Biochemist: The target is the sensory transduction protein LytR from Eubacteriales, with this sequence: MRKLAVQINNNYAFINPQNIILITRKDRKSVIYSVSKTYSVNESLGRLEQLLDNVSFFRCHKGYIVNVEMVAEFTPYGNKTYLVTLMNTNETALITIDKAKEFRQKYCLE

The starting minibinder is: MKEIRVKLPNGTEVILERDGNIFYVEAKNAKGDRKDFSAEINPSDSIQEKKDKAEDLVLDIAEARGFDDEDADYLVALFELLL

A model of the two together, with the target as the first chain:
């Protein structure tokens, strides 16, 4: 699998996509949580979504991209939203009801 | 310069603005506390790249002000009118 090239300030980092757990926005940056390191990168969530393959990665919410293989559990959370529990991290994501239906259709044996 | 002003149900006043290559958002709560962010777009950005930057800008102000998903979705839709 090809590495994800991202810009951190004026430098570049090269990330193995299979190590990525989730991506979100924090403090005006896209934050990539990987198994051993966290990266704050210049690229938008939409650009990162485009660069990553859409088989392994899923834009589950306007503010979150998750590695599908790391998704453990959906738990009810507020109105029309589930909390997403992920493997190998205490960070969580959100998924909308419509995206949860799409997730089940695309990635689940049902 | 294009600008949209909206008042959210919680009383927060939001300004969405495009001035040439600059996207801008400002949120002022009922107490008068103001938070604002801007982002510069590249003239060569595609419409999708501009949408992505506008969405990030709204996500950033939503994080700073604690907007719920419904309000954030509404602001994104409004910002797209400025593209």
């Amino acid at each position: 699998m090809r590495k994800l090239a991202v810009q951190i300030n004026n430098n570049y980092a090269f990330i193995n996509p299979q190590n990525i757990i989730l991506i979100t926005r924090k403090d005006r940056k896209s934050v990539i949580y990987s198994v051993s390191k966290t990266y704050s990168v210049n690229e938008s969530l939409g650009r990162l979504e485009q660069l990553l393959d859409n088989v392994s990665f899923f834009r589950c919410h306007k503010g979150y991209i998750v590695n599908v293989e790391m998704v453990a559990e959906f738990t009810p959370y507020g109105n029309k939203t589930y909390l997403v529990t992920l493997m190998n991290t205490n960070e969580t994501a959100l998924i909308t009801i419509d995206k949860a239906k799409e997730f089940r259709q695309k990635y689940c044996l049902e | 310069m294009k600008e949209i002003r909206v008042k959210l149900p919680n009383g927060t006043e939001v300004i969405l603005e495009r001035d040439g290559n600059i996207f801008y958002v400002e949120a002022k709560n009922a107490k008068g506390d103001r938070k604002d962010f801007s982002a510069e777009i590249n003239p060569s950005d595609s419409i999708q790249e501009k949408k992505d930057k506008a969405e990030d800008l709204v996500l950033d102000i939503a994080e700073a002000r604690g907007f719920d998903d419904e309000d954030a979705d509404y602001l994104v839709a409004l910002f797209e009118l400025l593209l």

Structural biologist: All the structures and binding effects here come from computational prediction, not from measurements at the bench.

Biochemist: Does p.Glu63Arg, in the binder's first helix, improve, impair or maintain binding?

Structural biologist: It is predicted to maintain it. Glu63 lies against target Lys26 and hydrogen-bonds to the backbone of Asp27, close to that residue's like charge. Arginine instead bonds to target Thr24 and the Arg25 backbone and touches Tyr64. The binder shifts, losing salt bridges to target Arg28 and Arg59, so gains and losses may cancel. We keep the starting design as the parent.

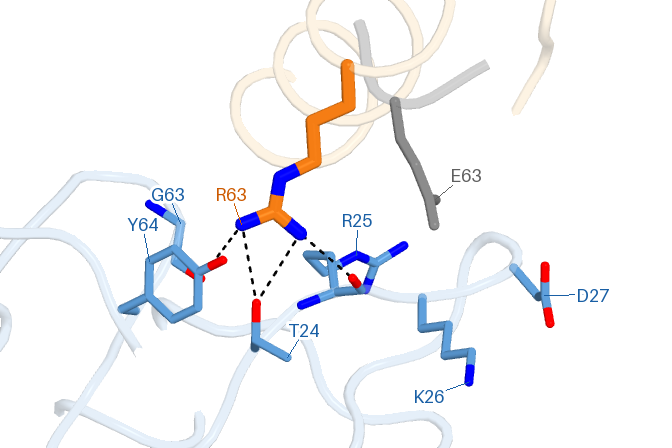
Position 63 in p.Glu63Arg, with the old side chain gray, the new one orange and target residues, including Thr24, Arg25, Asp27 and Tyr64, blue. Here and below, any dashes link polar atoms that lie close in one sampled model; the text goes by what most predictions agree on, which may be fewer bonds.

Biochemist: Does the p.Leu57Arg mutant, in the same helix, bind more tightly than the parent?

Structural biologist: No, far less tightly in the prediction. Leu57 only grazes target Arg28, and the mutant has no reliable placement. A positive charge near Arg28 may be repelled, or the binder's own fold may need the leucine.

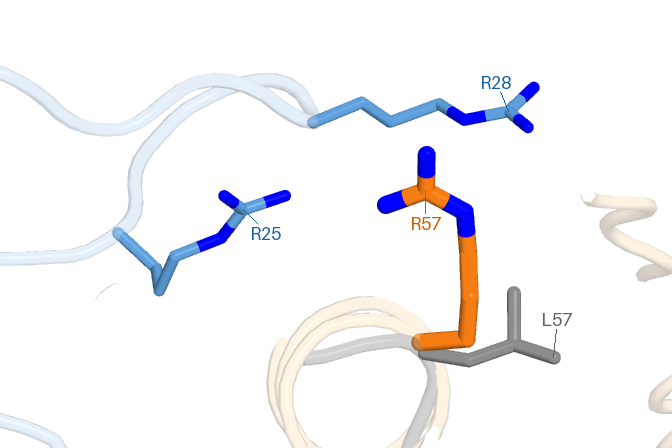
The p.Leu57Arg mutation with target Arg25 and Arg28.

Biochemist: Are p.Asp52Thr, p.Glu55Tyr, p.Leu57Tyr and p.Ala72Glu together likely to strengthen binding?

Structural biologist: No, they probably weaken it greatly. In the parent, Asp52 rests on target Gly46 and Glu55 pairs with Arg59, while Leu57 and Ala72 hardly reach the target. No convincing complex emerges. Losing the salt bridge could matter, but no single mutation can be blamed.

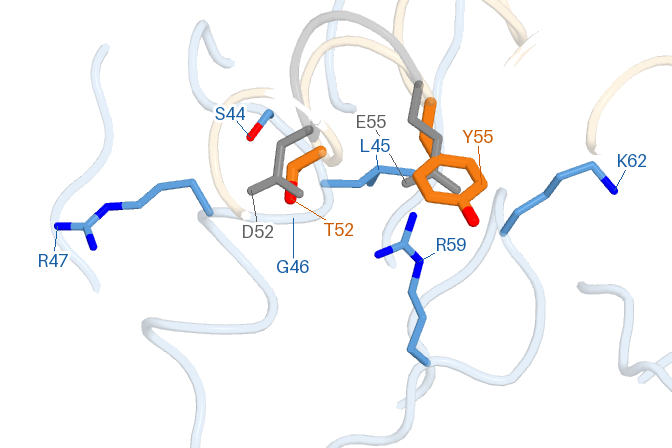
The p.Asp52Thr and p.Glu55Tyr mutations laid onto the parent's pose, with target Gly46, Arg47, Arg59 and Lys62.

Biochemist: In what direction, if any, would p.Leu59Ala move binding?

Structural biologist: Sharply downward, by prediction. Leu59, in the first helix, nestles against target Arg25, Lys62 and Gly63. With alanine the docking becomes uncertain, presumably because a methyl group cannot fill that space.

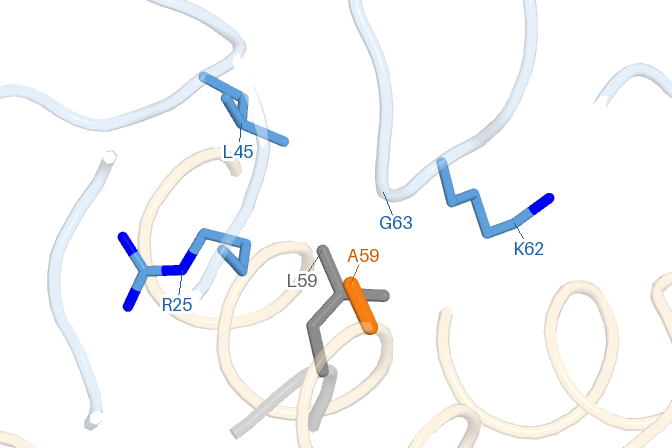
The p.Leu59Ala mutation with target Arg25, Leu45, Lys62 and Gly63.

Biochemist: Would a mutant with p.Asp52Phe, p.Leu59Asn, p.Asp60Pro and p.Glu63Arg outcompete the parent?

Structural biologist: No, it is expected to lose badly, and it finds no dependable pose. It makes nonpolar position 59 polar, removes Asp60's salt bridges to target Arg25 and Arg28, and puts proline inside a helix. Any of these, or the other mutations, could contribute.

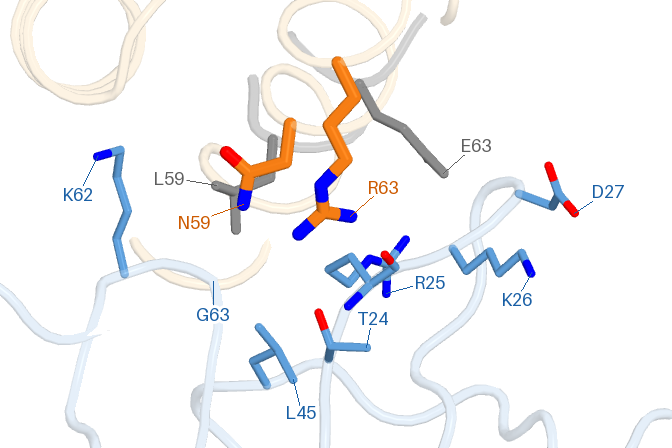
The p.Glu63Arg and p.Leu59Asn mutations laid onto the parent's pose, with target Arg25, Asp27, Lys62 and Gly63.

Biochemist: Should we consider p.Asp56Gly a downgrade?

Structural biologist: Yes, a large predicted downgrade. Asp56, in the first helix, sits against target Arg25 and Ser44 and forms a salt bridge with that arginine. The mutant cannot be placed confidently. Glycine offers no charge and tends to loosen helices, and both may count.

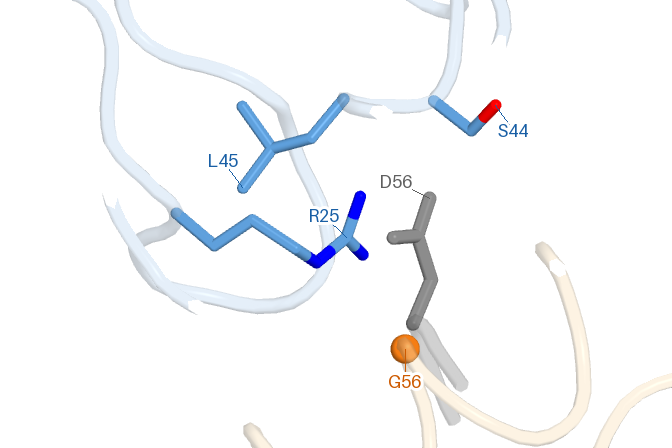
The p.Asp56Gly mutation with target Arg25, Ser44 and Leu45.

Biochemist: What is your estimate for p.Asp52Asn?

Structural biologist: It likely improves binding a great deal. Both side chains rest on target Gly46, at the start of a helix, so the contacts don't explain the gain. Perhaps a neutral amide is cheaper to shield from water than a carboxylate. This mutant becomes the parent.

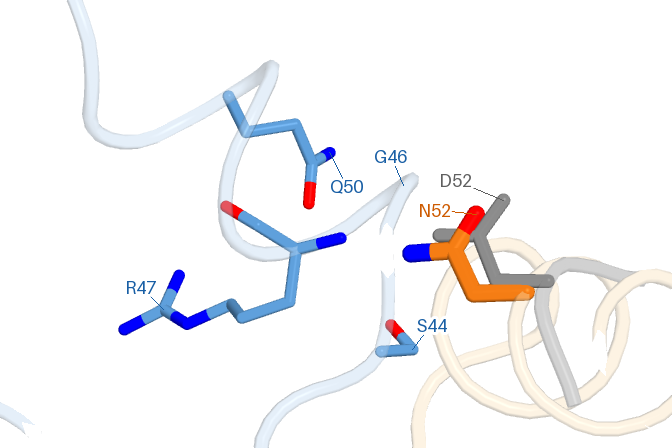
The p.Asp52Asn mutation with target Ser44, Gly46, Arg47 and Gln50.

Biochemist: Does p.Asp60His bind more tightly than this parent?

Structural biologist: No, predicted binding is much weaker. Asp60 pairs with both Arg25 and Arg28 of the target. Histidine cannot supply the negative charge, which may be why no clear binding mode appears.

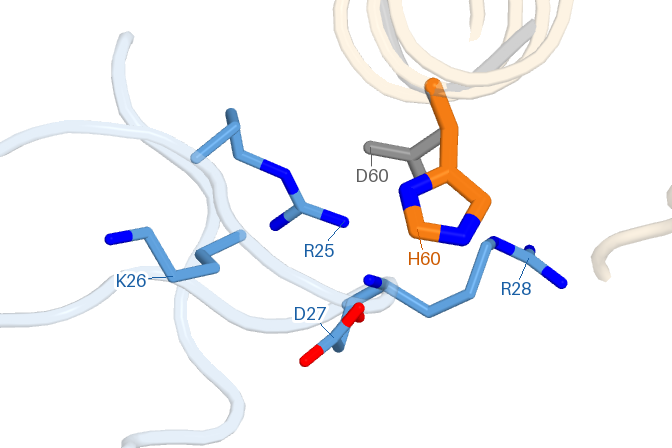
The p.Asp60His mutation laid onto the parent's pose, with target Arg25 and Arg28.

Biochemist: Is p.Ala72Tyr, in the second helix, likely to strengthen binding?

Structural biologist: No, it probably weakens it considerably. Alanine and tyrosine both touch target Lys62, but the mutant loses Glu55's salt bridge to target Arg59 and Glu63's bond to the Asp27 backbone. The bulky ring may disturb how the binder sits.

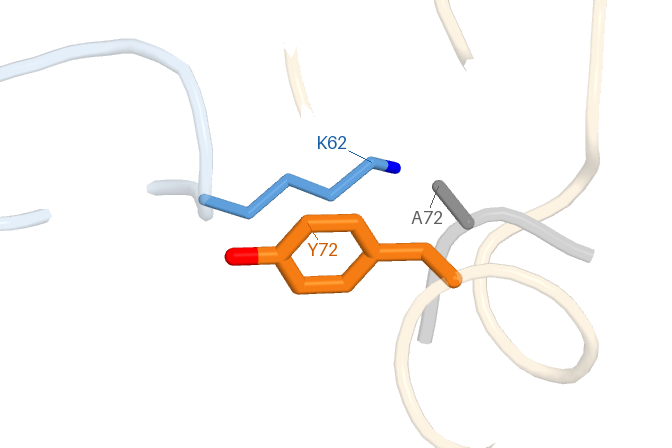
The p.Ala72Tyr mutation with target Lys62.

Biochemist: Which way, if any, would p.Glu63Ile move binding?

Structural biologist: Steeply downward in the prediction. Isoleucine cannot make the hydrogen bond to the target's Asp27 backbone and leans on Tyr64 instead. The binder shifts, reaching target Asn79 and Thr81, but its Phe37 and Ser38 leave Arg28 and its Asn52 leaves Gly46. That appears to be a poor trade.

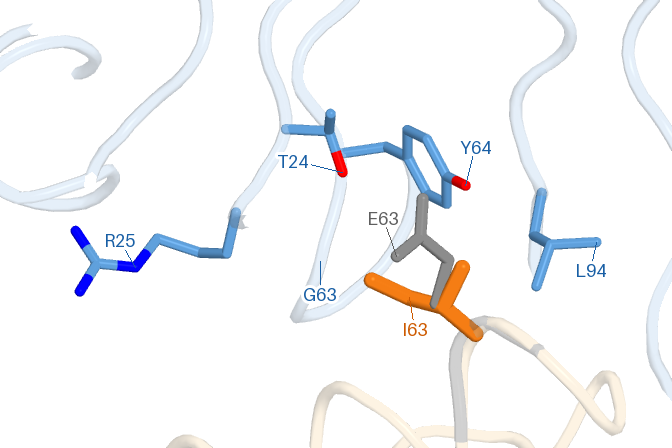
The p.Glu63Ile mutation, with the parent laid onto the new pose, near target Thr24, Arg25 and Tyr64.

Biochemist: Would p.Asp69Ser outcompete the parent?

Structural biologist: No, it would plausibly lose by a wide margin. Asp69, in the second helix, touches and hydrogen-bonds to target His61. The mutant has no trustworthy pose, perhaps because serine is too short and lacks the charge to hold this end.

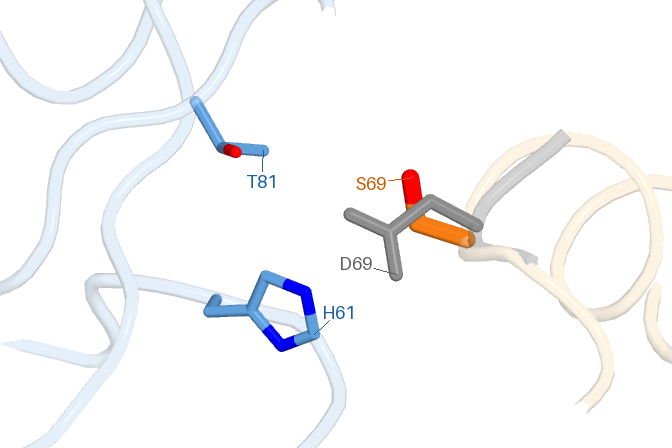
The p.Asp69Ser mutation laid onto the parent's pose, with target His61 and Thr81.

Biochemist: Is p.Glu63Gln a downgrade?

Structural biologist: No, a predicted upgrade. The hydrogen bond moves from the backbone of target Asp27 to that of Arg25. Glutamine keeps glutamate's reach and polarity while probably relieving repulsion from Asp27. It joins Asn52 in the new parent.

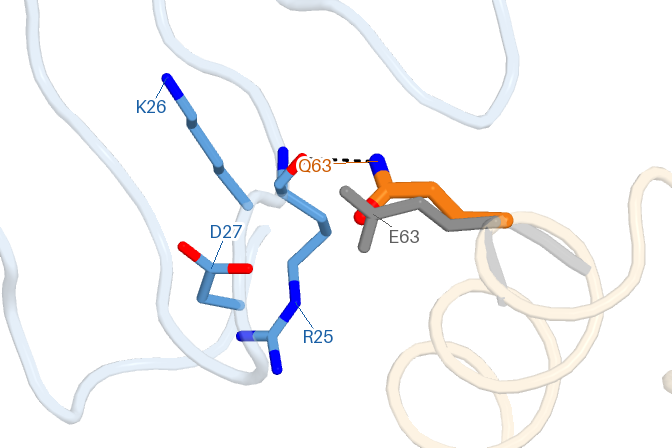
The p.Glu63Gln mutation with target Arg25, Lys26 and Asp27.

Biochemist: Would p.Glu55Phe improve, impair or maintain binding?

Structural biologist: It likely impairs it severely, leaving no credible docking. Glu55 has no stable target contact in this parent, so the contacts give no explanation. It paired with target Arg59 earlier, though, and an aromatic ring may suit that charged neighborhood poorly.

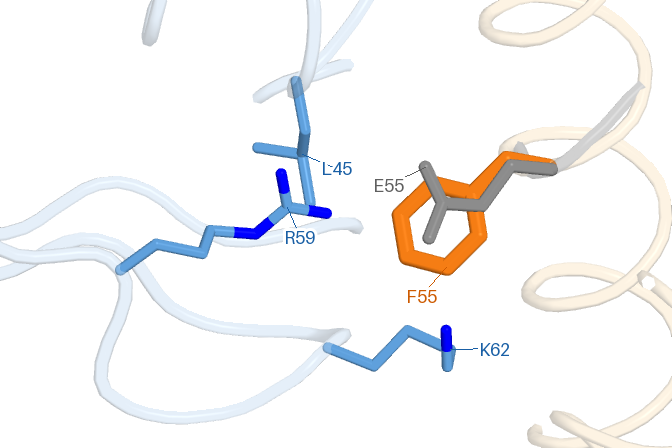
The p.Glu55Phe mutation laid onto the parent's pose, with target Leu45, Arg59 and Lys62.

Biochemist: Does p.Gln63Arg bind more tightly than the parent?

Structural biologist: No, it is predicted to bind far less tightly. Arginine keeps the bond to the target's Arg25 backbone and adds Thr24, Tyr64 and Tyr77. But the binder shifts, losing the same Arg28 and Gly46 contacts as with isoleucine, and its Lys53 nears the like charge of Arg28. Arginine only matched the starting design, so it may simply fall short of this improved parent.

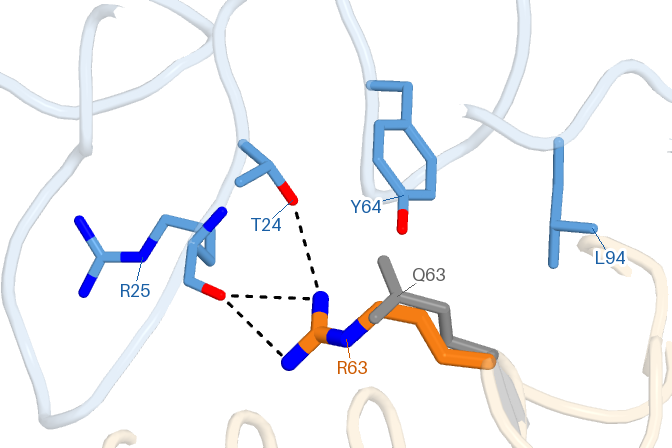
The p.Gln63Arg mutation, with the parent laid onto the new pose, near target Thr24, Arg25 and Tyr64.

Biochemist: Is p.Glu49Leu, in the first helix, likely to strengthen binding?

Structural biologist: No, it probably weakens it greatly. Glu49 only brushes target Ser44 and Arg47, and leucine makes no lasting contact, while binder Asp56 gains a bond to the target's Leu45 backbone. That hardly accounts for the drop, though longer-range attraction to Arg47 may be lost.

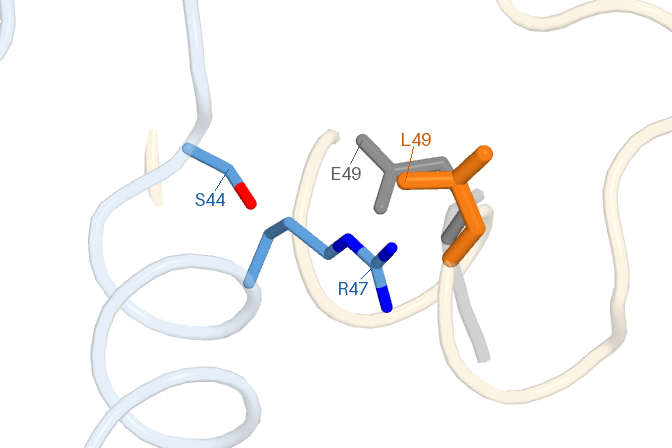
The p.Glu49Leu mutation with target Ser44 and Arg47.

Biochemist: In what direction, if any, would p.Leu59Val, p.Ala62Gln, p.Phe67Leu and p.Leu81Gln together move binding?

Structural biologist: Upward, by prediction, so all four are kept. Val59 retains leucine's contacts with target Arg25 and Lys62 and adds Gly63, which Leu59 touched only in earlier models. Gln62 skims target His61 and Lys62, where alanine made no steady contact. Binder positions 67, in a loop, and 81, in the second helix, stay off the target. Elsewhere, Asp56 gains a hydrogen bond to the target's Leu45 backbone and Asp69 one to Thr81. The fit may be snugger, but no one mutation can take the credit.

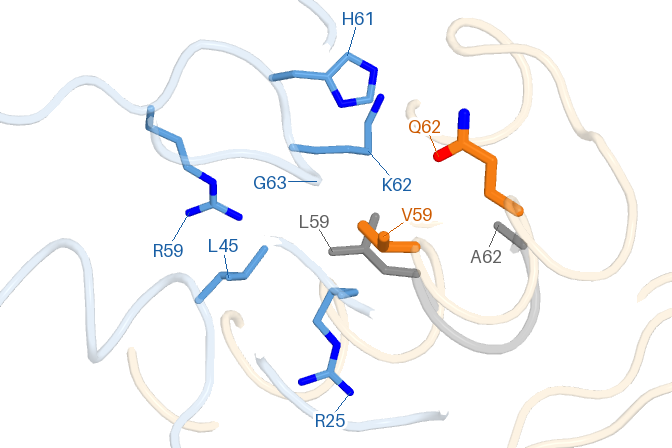
The p.Leu59Val and p.Ala62Gln mutations with target Arg25, His61, Lys62 and Gly63.

Biochemist: Which design is best overall?

Structural biologist: That one, with those four mutations plus p.Asp52Asn and p.Glu63Gln. Its interface is modelled confidently, and it is predicted to bind far better than the start. Its sequence is: MKEIRVKLPNGTEVILERDGNIFYVEAKNAKGDRKDFSAEINPSDSIQEKKNKAEDLVVDIQQARGLDDEDADYLVALFEQLL

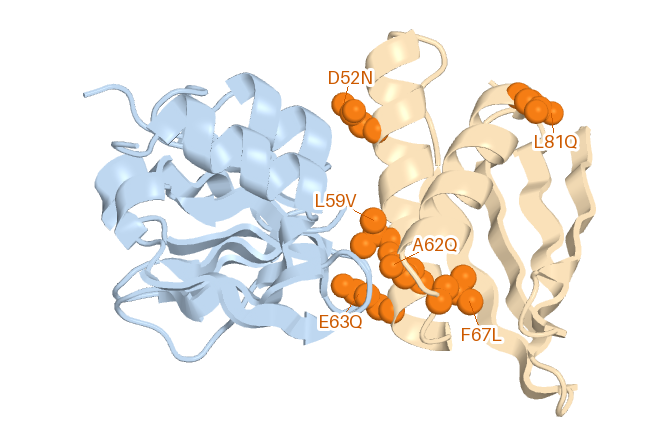
The final complex, with the target pale blue, the binder pale orange and side chains that differ from the start as orange spheres.

Biochemist: So what does this target want from a binder?

Structural biologist: The predictions favor acidic side chains around a nonpolar center, matching a largely basic site. Binder Asp56 and Asp60 pair with target Arg25, Glu55 with Arg59, Glu70 with Lys80, and Asp69 and Asp73 with Lys62, while Asp69 also bonds to His61 and Thr81. Position 59 suits valine or leucine against target Arg25, Lys62 and Gly63, and Phe37 rests on Arg28. Neutral amides are preferred to acids at two places: Asn52 over target Gly46, and Gln63 near Asp27.

They disfavor giving up the binder's acids at 49, 55, 56, 60 or 69, shrinking 59 to alanine, or introducing arginine at 57 or tyrosine at 72. At 63, they favor glutamine over arginine or isoleucine, whose new contacts come with a shifted binder and losses elsewhere.